User: How can a nanobody grip a surface where acidic side chains lie among small nonpolar patches, and burying an unpaired charge is costly? The target is a type II toxin-antitoxin system HicB family antitoxin from Francisella noatunensis.

Target sequence: MKFRYKLQKDTNDSFLVTFPDIPEACTVIEKLEDLNNEATDALISAFDFYIESNMEIPCYKGKSSDVIFLSTNIALKVLLHNEFISSNIKKVDVFLT

Starting nanobody: QVQLQESGGGLVQPGGSLRLSCAASGSISRVNLMGWYRQTPGNQRELVATILRTGYRKYADSLKGRFTISRENAENTVYLQMNSLKPEDTAIYYCKYTPLPRGGDPYDYWGQGTQVTVSS

A model of the two together, with the target as the first chain:
Amino acid sequence: MKFRYKLQKDTNDSFLVTFPDIPEACTVIEKLEDLNNEATDALISAFDFYIESNMEIPCYKGKSSDVIFLSTNIALKVLLHNEFISSNIKKVDVFLT
Amino acid sequence: QVQLQESGGGLVQPGGSLRLSCAASGSISRVNLMGWYRQTPGNQRELVATILRTGYRKYADSLKGRFTISRENAENTVYLQMNSLKPEDTAIYYCKYTPLPRGGDPYDYWGQGTQVTVSS
């Protein structure tokens, strides 16, 4: 499970990290070596918004190399949440027919 | 278009405290990053802290946990609580507003700056 990121200059000594698929996630890093950890923390914080709002978390499935990979534990939580949302949508649709 | 109004700066003795505030008005995006930066004469602006609308916070690595950023989303206002102030904290403090998501032409907005002076 992966999410695209973009880096932009913030100051001479920092970069803005944004996520095209997860607009609620954003952070600033001072060293490129911090990218993976800081981006992961920003994504996890944004996932709480999707979970509390009963919204499917948009996952990236393309071929870009500029991606953050989630740990197995976090990836499992996202998958279970998204399956629960999809299942509830299907149940509602069947009920209304 | 976003307008930023900063306040709360001033003269304070070493060990003292100040609380900066920055209110954003105008065409406020639903998702945004707000933050504080500071600048001393002859140097470039440096990161102090940022906060997302979700409450996710990031502080500059060089700070020793003396500063706390917070925000009030209903009023689009960000605060910087500065405790145990030192002469080295003397700077112009700038509020920054970053709308999200970033389009092809992202625009950042800056406040006018508020002076913080730490001197005995």
């Amino acid at each position: 499970m992966k999410f695209r990121y973009k880096l932009q200059k913030d100051t001479n000594d920092s970069f803005l990290v944004t996520f095209p698929d997860i607009p609620e996630a954003c952070t600033v890093i001072e060293k490129l070596e911090d990218l993976n950890n800081e981006a992961t923390d920003a994504l996890i914080s944004a996932f709480d918004f999707y979970i509390e709002s009963n919204m499917e978390i948009p996952c990236y499935k393309g071929k870009s190399s500029d991606v953050i990979f989630l740990s197995t534990n976090i990836a499992l939580k996202v998958l279970l949440h998204n399956e629960f949302i999809s299942s509830n949508i299907k149940k509602v649709d069947v009920f209304l027919t | 278009q976003v307008q930023l109004q900063e306040s709360g700066g001033g003269l304070v003795q070493p060990g003292g405290s100040l609380r900066l505030s920055c209110a954003a008005s105008g065409s406020i995006s639903r998702v945004n990053l707000m933050g504080w930066y500071r600048q001393t004469p002859g140097n470039q602006r440096e990161l102090v802290a940022t906060i997302l609308r979700t409450g996710y916070r990031k502080y500059a690595d060089s700070l020793k946990g003396r500063f706390t950023i917070s925000r009030e989303n209903a009023e689009n206002t960000v605060y910087l609580q500065m405790n145990s102030l030192k002469p080295e904290d003397t700077a112009i403090y700038y509020c920054k507003y970053t709308p999200l998501p970033r389009g092809g032409d992202p625009y950042d907005y800056w406040g006018q700056g508020t002076q913080v002076t730490v001197s005995s």

Reply: It has to balance charge pairing with close packing across strands, loops and a helix. All structures and binding changes here come from computation, not measurement. Numbering runs sequentially along each chain, without an antibody scheme. Every substitution is in the nanobody, and each trial is compared with the template, the best design so far.

User: What comes of threonine 54 to valine, leucine 100 to isoleucine and aspartate 105 to glutamate?

Reply: The modelled interface deteriorates sharply. In CDR3, Ile100 keeps the target's Cys26 and adds Pro23, while Glu105 only brushes its Gln8. Val54 in CDR2 grazes the target's Ser45, and framework Asp61 stops packing against its Glu30. These modest shifts do not explain so large a loss.

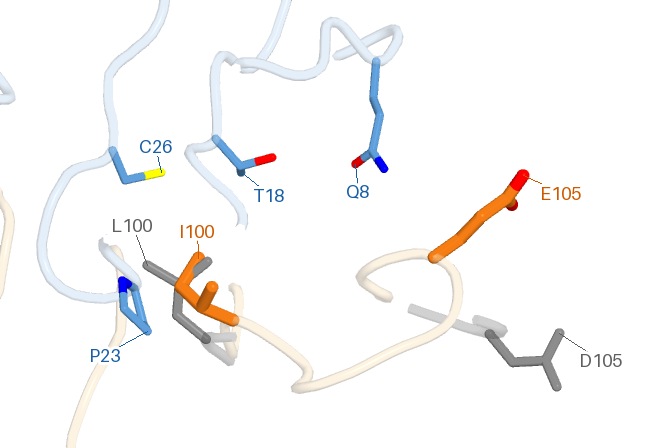
Leucine 100 to isoleucine and aspartate 105 to glutamate near the target's Gln8, Pro23 and Cys26, with old side chains gray, new ones orange and target residues blue. These views use one predicted model apiece and draw its polar contacts as dashes; the discussion ignores those that don't recur across predictions.

User: And lysine 58 to alanine?

Reply: This is predicted to destabilize the complex severely, leaving no reliable pose. Lys58 in CDR2 forms a salt bridge with Glu38 on the target's helix. Alanine has neither the charge nor the reach, and since it is the only substitution, that pairing is probably a key anchor.

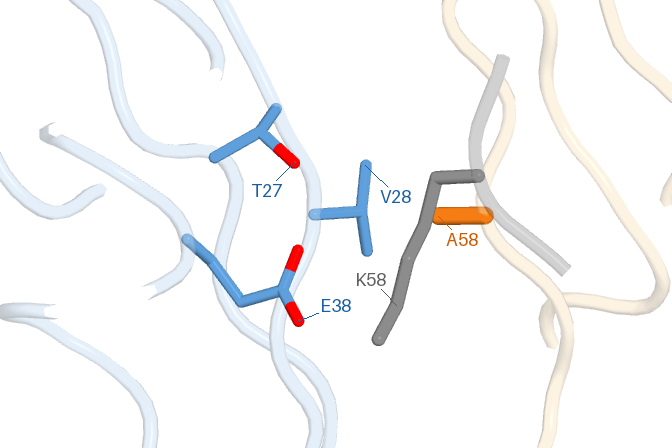
Lysine 58 to alanine beside the target's Thr27, Val28 and Glu38.

User: Take leucine 33 to arginine, tyrosine 56 to tryptophan, proline 101 to serine and arginine 102 to glutamate.

Reply: The variant comes out far behind in the prediction, with no dependable placement. In the template, Leu33 rests on the target's Cys26, Tyr56 covers its Asp41, Ala42 and Ser45, Pro101 skims Pro23, and Arg102 hydrogen-bonds to Gln8. Burying a charge, enlarging the ring or adding acid near an acidic surface could each hurt.

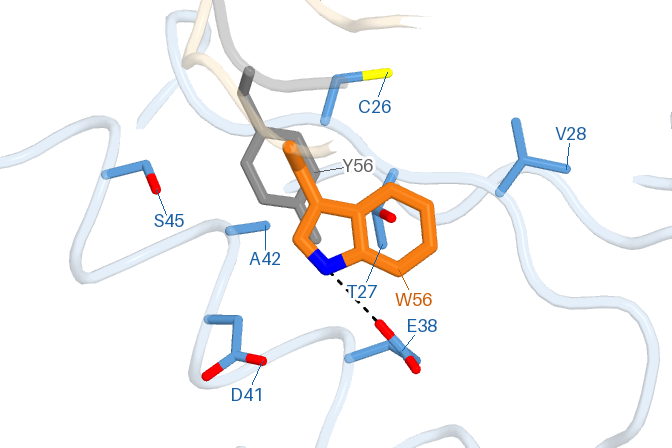
Tyrosine 56 to tryptophan near the target's Asp41, Ala42 and Ser45.

User: What about leucine 52 to isoleucine?

Reply: The modelled interface improves, and this becomes the template. Leu52 in CDR2 lies against the target's Ala25 and Cys26, whereas Ile52 meets Glu24 and Cys26. The size and nonpolar character are the same, so branching nearer the backbone may simply fit this stretch better.

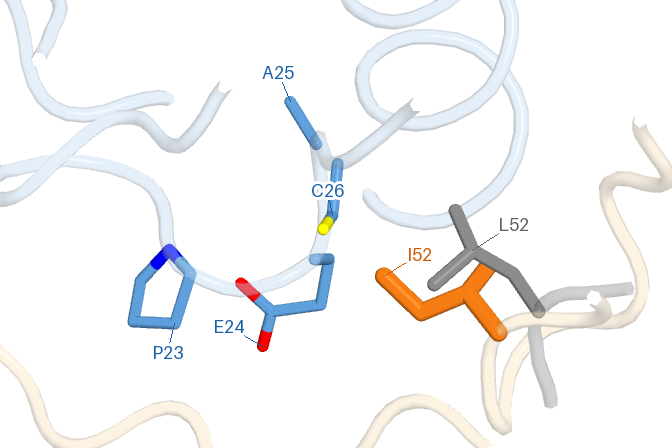
Leucine 52 to isoleucine beside the target's Glu24, Ala25 and Cys26.

User: How do valine 31 to glutamate, lysine 96 to asparagine and leucine 100 to phenylalanine fare?

Reply: They are predicted to be strongly deleterious, and no credible pose emerges. Val31 in CDR1 packs against the target's Pro23 and Glu24, where glutamate could be repelled. Asparagine gives up the salt bridge from Lys96 to the target's Asp10, and phenylalanine may crowd its Cys26. The individual costs cannot be separated.

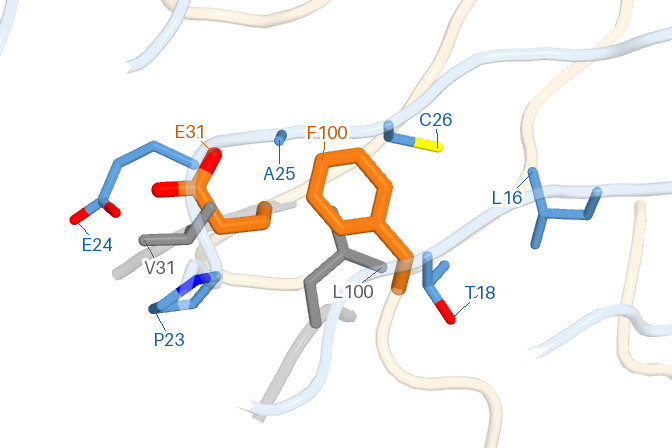
Leucine 100 to phenylalanine and valine 31 to glutamate near the target's Pro23, Glu24 and Cys26.

User: Suppose we change proline 101 to glycine.

Reply: That is inferior by the score. Both residues only skim the target's Pro23, though framework Leu47 loses its packing on the target's Glu30. Proline restricts the backbone and glycine frees it, so a looser CDR3 is a plausible cause.

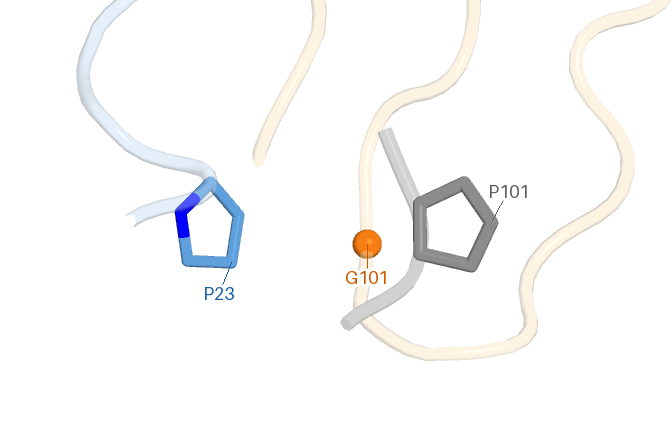
Proline 101 to glycine beside the target's Pro23.

User: Next, leucine 33 to tryptophan, isoleucine 52 to tyrosine and proline 101 to tyrosine?

Reply: The variant falls far behind in the prediction and has no trustworthy pose. Leu33 and Ile52 both sit against the target's Cys26, and Pro101 is near its Pro23. Aromatic rings may need more room than this patch offers, though no single one can be blamed.

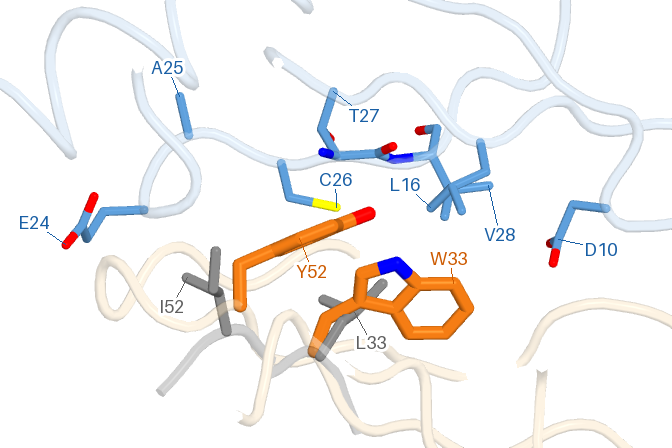
Isoleucine 52 to tyrosine and leucine 33 to tryptophan, overlaid on the template's pose near the target's Glu24, Cys26 and Thr27.

User: What follows from tyrosine 56 to aspartate, lysine 58 to arginine and glycine 104 to serine?

Reply: They are predicted to destabilize the complex greatly, and the binding pose becomes uncertain. Aspartate replaces a packed ring with negative charge near the target's Asp41. Arginine keeps the charge that pairs with the target's Glu38 but alters its geometry, while Gly104 only grazes its Lys6. Repulsion is plausible, but arginine alone remains untested.

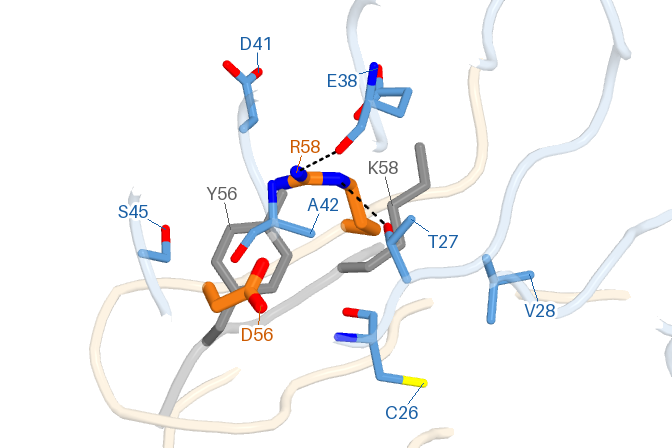
Lysine 58 to arginine and tyrosine 56 to aspartate near the target's Glu38, Asp41 and Ser45.

User: Consider arginine 30 to isoleucine, valine 31 to threonine, threonine 54 to valine and glycine 104 to glutamate.

Reply: This set comes out ahead in the prediction and becomes the template. Ile30 gives up a salt bridge to the target's Glu24, so that pair appears dispensable. Thr31 keeps the target's Pro23, Val54 retains packing on its Glu24 and Phe49, and Glu104 has no stable partner.

Elsewhere, Pro101 settles onto the target's Pro23, Arg102 packs on its Thr18, and Gln44 hydrogen-bonds to its Asn12 backbone. Valine may suit the nonpolar Phe49, but it also appears in the first trial and cannot take sole credit.

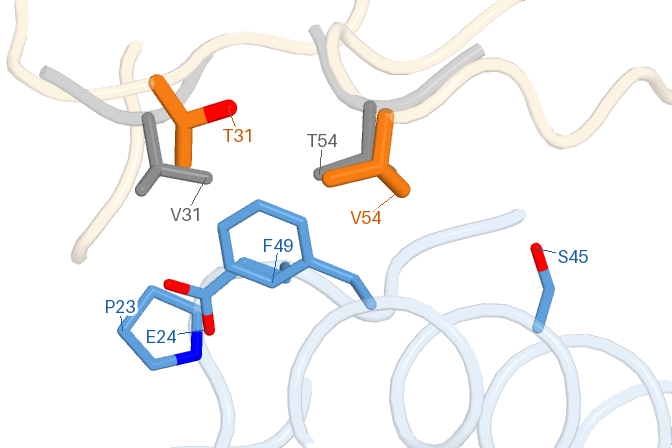
Threonine 54 to valine and valine 31 to threonine near the target's Pro23, Glu24 and Phe49.

User: Does isoleucine 28 to valine matter?

Reply: It is predicted to be deleterious. Neither side chain at this CDR1 position steadily touches the target, yet Ile52 and Val54 lose the target's Glu24 while Thr31 gains it. The effect is probably indirect, perhaps through the way CDR1 is supported.

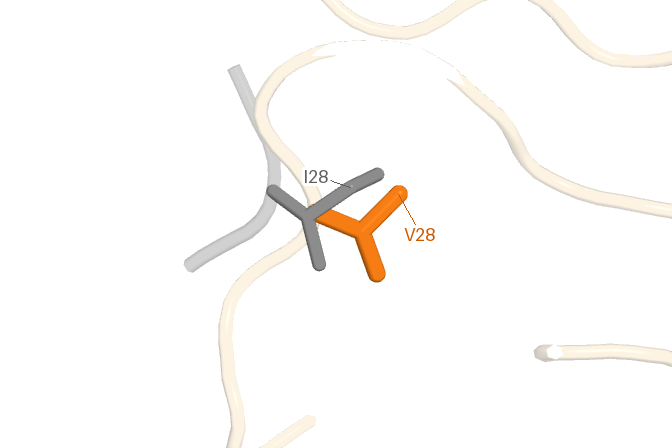
Isoleucine 28 to valine, with no target residue close enough to draw.

User: And isoleucine 52 to leucine, tyrosine 59 to valine, proline 101 to valine and proline 106 to glutamate?

Reply: The modelled interface deteriorates markedly. Glu106 gains a salt bridge to the target's Lys6 and packs on its Leu16 and Thr18. However, Leu52 loses the target's Glu24, Val101 leaves Pro23, and Val59 no longer brushes Glu30. Framework Arg45 also loses its backbone hydrogen bond to the target's Thr11. A new charge pair evidently does not guarantee a net gain.

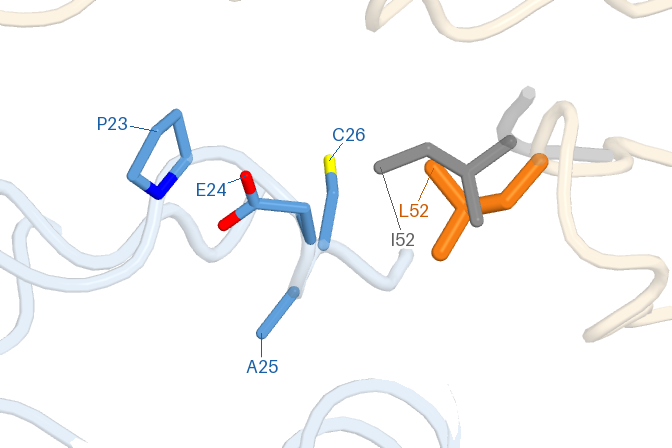
Isoleucine 52 to leucine beside the target's Glu24, Ala25 and Cys26.

User: What of tyrosine 59 to threonine, arginine 102 to serine, proline 106 to serine and aspartate 108 to threonine?

Reply: The result is far inferior by the score. None of the new side chains holds a steady contact. Ser102 gives up arginine's hydrogen bond to the target's Gln8 and its packing on Thr18, while the other positions lose only light touches. Short side chains probably cannot reach these strands, though the cause may be shared.

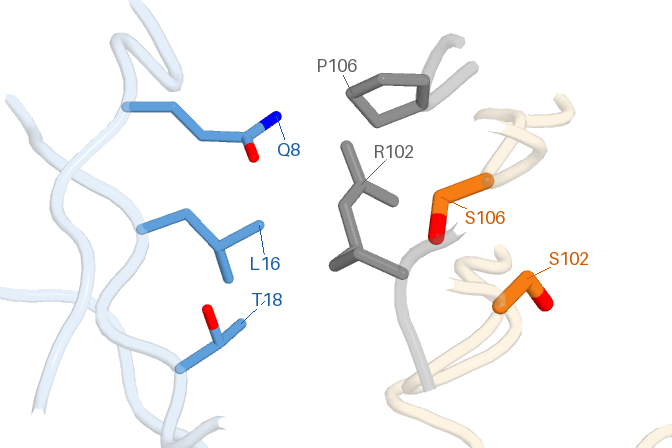
Arginine 102 to serine and proline 106 to serine near the target's Gln8, Leu16 and Thr18.

User: How about isoleucine 52 to valine, tyrosine 56 to serine and tyrosine 59 to phenylalanine?

Reply: These are predicted to be highly deleterious, with no convincing pose. Ile52 spans the target's Glu24 to Cys26, and Tyr59 just grazes its Glu30. Serine removes the Tyr56 ring that covers the target's Thr27, Asp41, Ala42 and Ser45, which seems the likeliest cost.

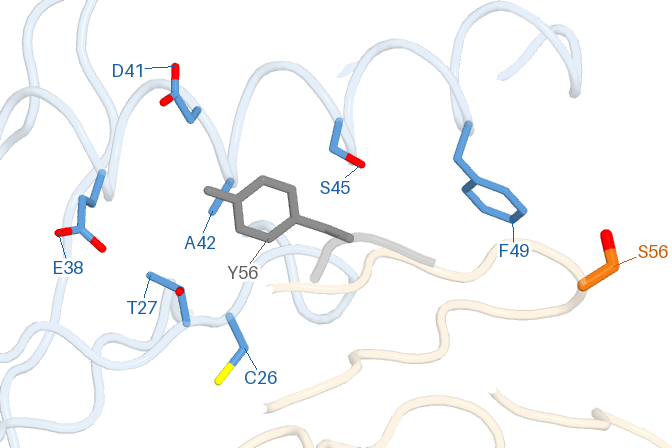
Tyrosine 56 to serine, overlaid on the template's pose near the target's Thr27, Asp41, Ala42 and Ser45.

User: Now threonine 31 to serine, isoleucine 52 to histidine, tyrosine 56 to asparagine and leucine 100 to glycine?

Reply: The prediction puts this variant far behind. Ser31 and His52 hydrogen-bond to the target's backbone at Pro23 and Glu24 respectively, and Asn56 bonds to its Ser45. But Asn56 loses the rest of tyrosine's footprint, and Gly100 abandons the target's Cys26. Polar groups must shed water to pair, so the new bonds may not repay the lost packing.

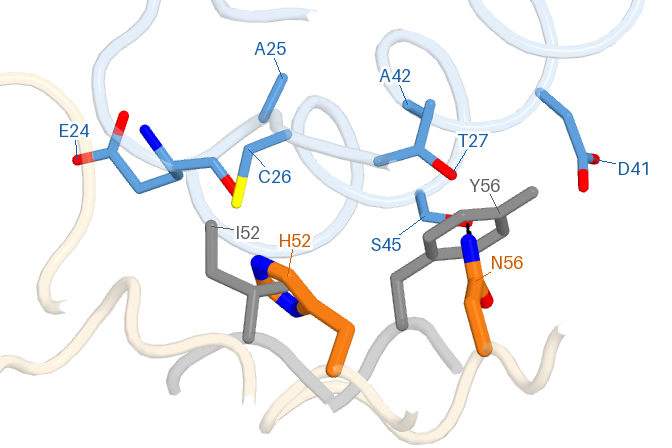
Tyrosine 56 to asparagine and isoleucine 52 to histidine near the target's Glu24, Cys26 and Ser45.

User: What happens with leucine 33 to isoleucine, tyrosine 56 to aspartate, lysine 58 to tryptophan and leucine 100 to threonine?

Reply: The modelled interface deteriorates heavily, and the pose shifts. Ile33 keeps the target's Cys26 and adds Leu16, but Thr100 merely skims its Pro23. Asp56 and Trp58 make no lasting contact, forfeiting the helix packing and the salt bridges to the target's Glu30 and Glu38. That fits the earlier dependence on Lys58.

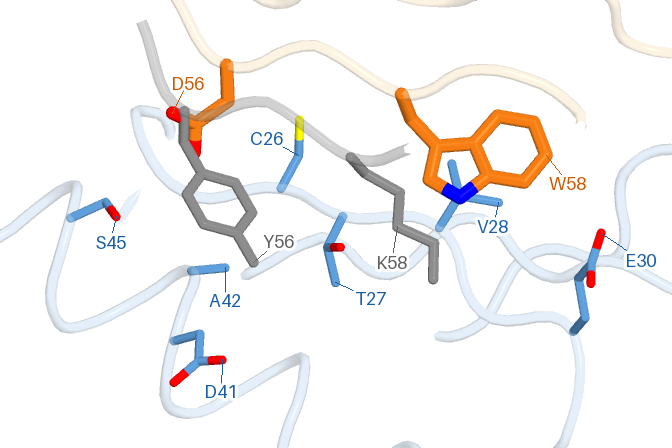
Tyrosine 56 to aspartate and lysine 58 to tryptophan near the target's Val28, Glu30 and Asp41.

User: And isoleucine 52 to leucine, leucine 100 to isoleucine and aspartate 108 to asparagine?

Reply: Together they are predicted to destabilize the complex substantially. Leu52 loses the target's Glu24, Ile100 adds its Pro23, and Asn108 still only brushes Gln8. Tyr56 also slips off the target's Thr27, and Pro101 off its Pro23. Ile100 appears in the first trial too, so its shape is suspect, although it is never tested alone.

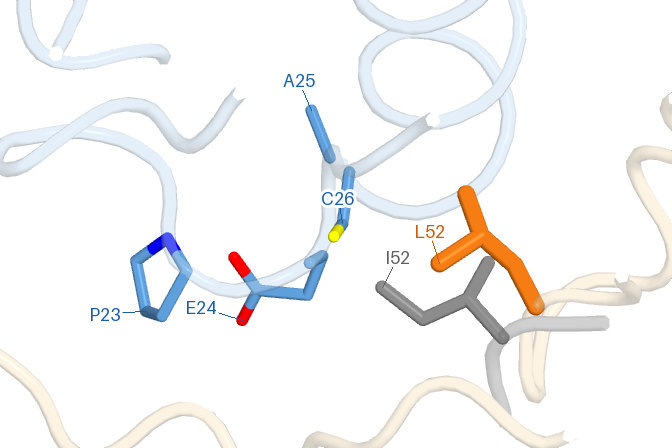
Isoleucine 52 to leucine near the target's Pro23, Glu24 and Cys26.

User: What about leucine 33 to methionine, isoleucine 52 to threonine and tyrosine 107 to isoleucine?

Reply: The combination is predicted to be beneficial and becomes the template. Met33 keeps the target's Cys26 and extends to Thr27, while the smaller Thr52 packs only on Cys26. Position 107 has no steady contact before or after, and Leu100 gains the target's Pro23. Flexible methionine and compact threonine may share the space well, but neither contribution is isolated.

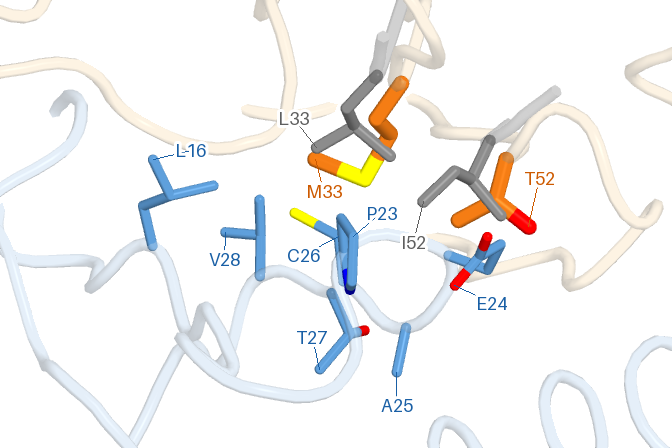
Leucine 33 to methionine and isoleucine 52 to threonine near the target's Glu24, Cys26 and Thr27.

User: And threonine 98 to serine?

Reply: It is predicted to be severely deleterious, leaving no reliable pose. Thr98 in CDR3 packs on the target's Leu16. Serine keeps the hydroxyl but lacks the methyl group, which probably supplies nonpolar contact or helps shape the loop.

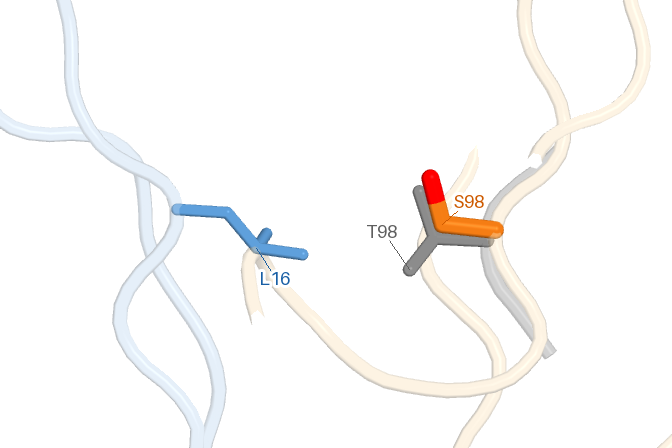
Threonine 98 to serine, overlaid on the template's pose beside the target's Leu16.

User: Which design is best overall?

Reply: The template carrying Ile30, Thr31, Met33, Thr52, Val54, Glu104 and Ile107 comes out far ahead of the start in the prediction, with a confidently modelled interface.

Final sequence: QVQLQESGGGLVQPGGSLRLSCAASGSISITNMMGWYRQTPGNQRELVATITRVGYRKYADSLKGRFTISRENAENTVYLQMNSLKPEDTAIYYCKYTPLPRGEDPIDYWGQGTQVTVSS

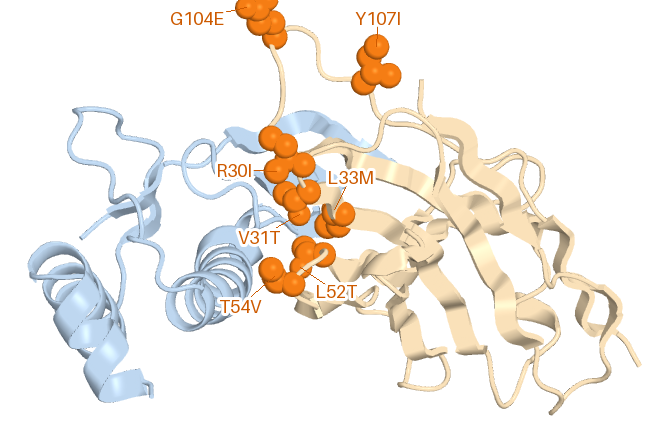
The whole final complex, with the target pale blue, the nanobody pale orange and side chains that differ from the start as orange spheres.

User: So what does this target want from a binder?

Reply: The predictions most clearly favor Lys58 against the target's Glu38 and Thr98 against its Leu16, with a rigid Pro101 near its Pro23. Evidence from combined substitutions supports Tyr56 lying over the target's helix, Lys96 pairing with its Asp10, and Arg102 reaching its Gln8 and Thr18.

Around the target's Cys26, they favor moderately sized, nonaromatic side chains, here Met33, Thr52 and Leu100, with Val54 nearby on the target's Phe49. Framework Tyr37, Gln44 and Arg45 hold the target from Asp10 to Asn12, while Leu47 and Asp61 meet its Glu30.

The predictions argue against bulky rings around the target's Cys26, added acid facing its acidic residues, and trading broad packing for scattered hydrogen bonds. They also discourage trimming Ile28, even though it has no steady contact with the target.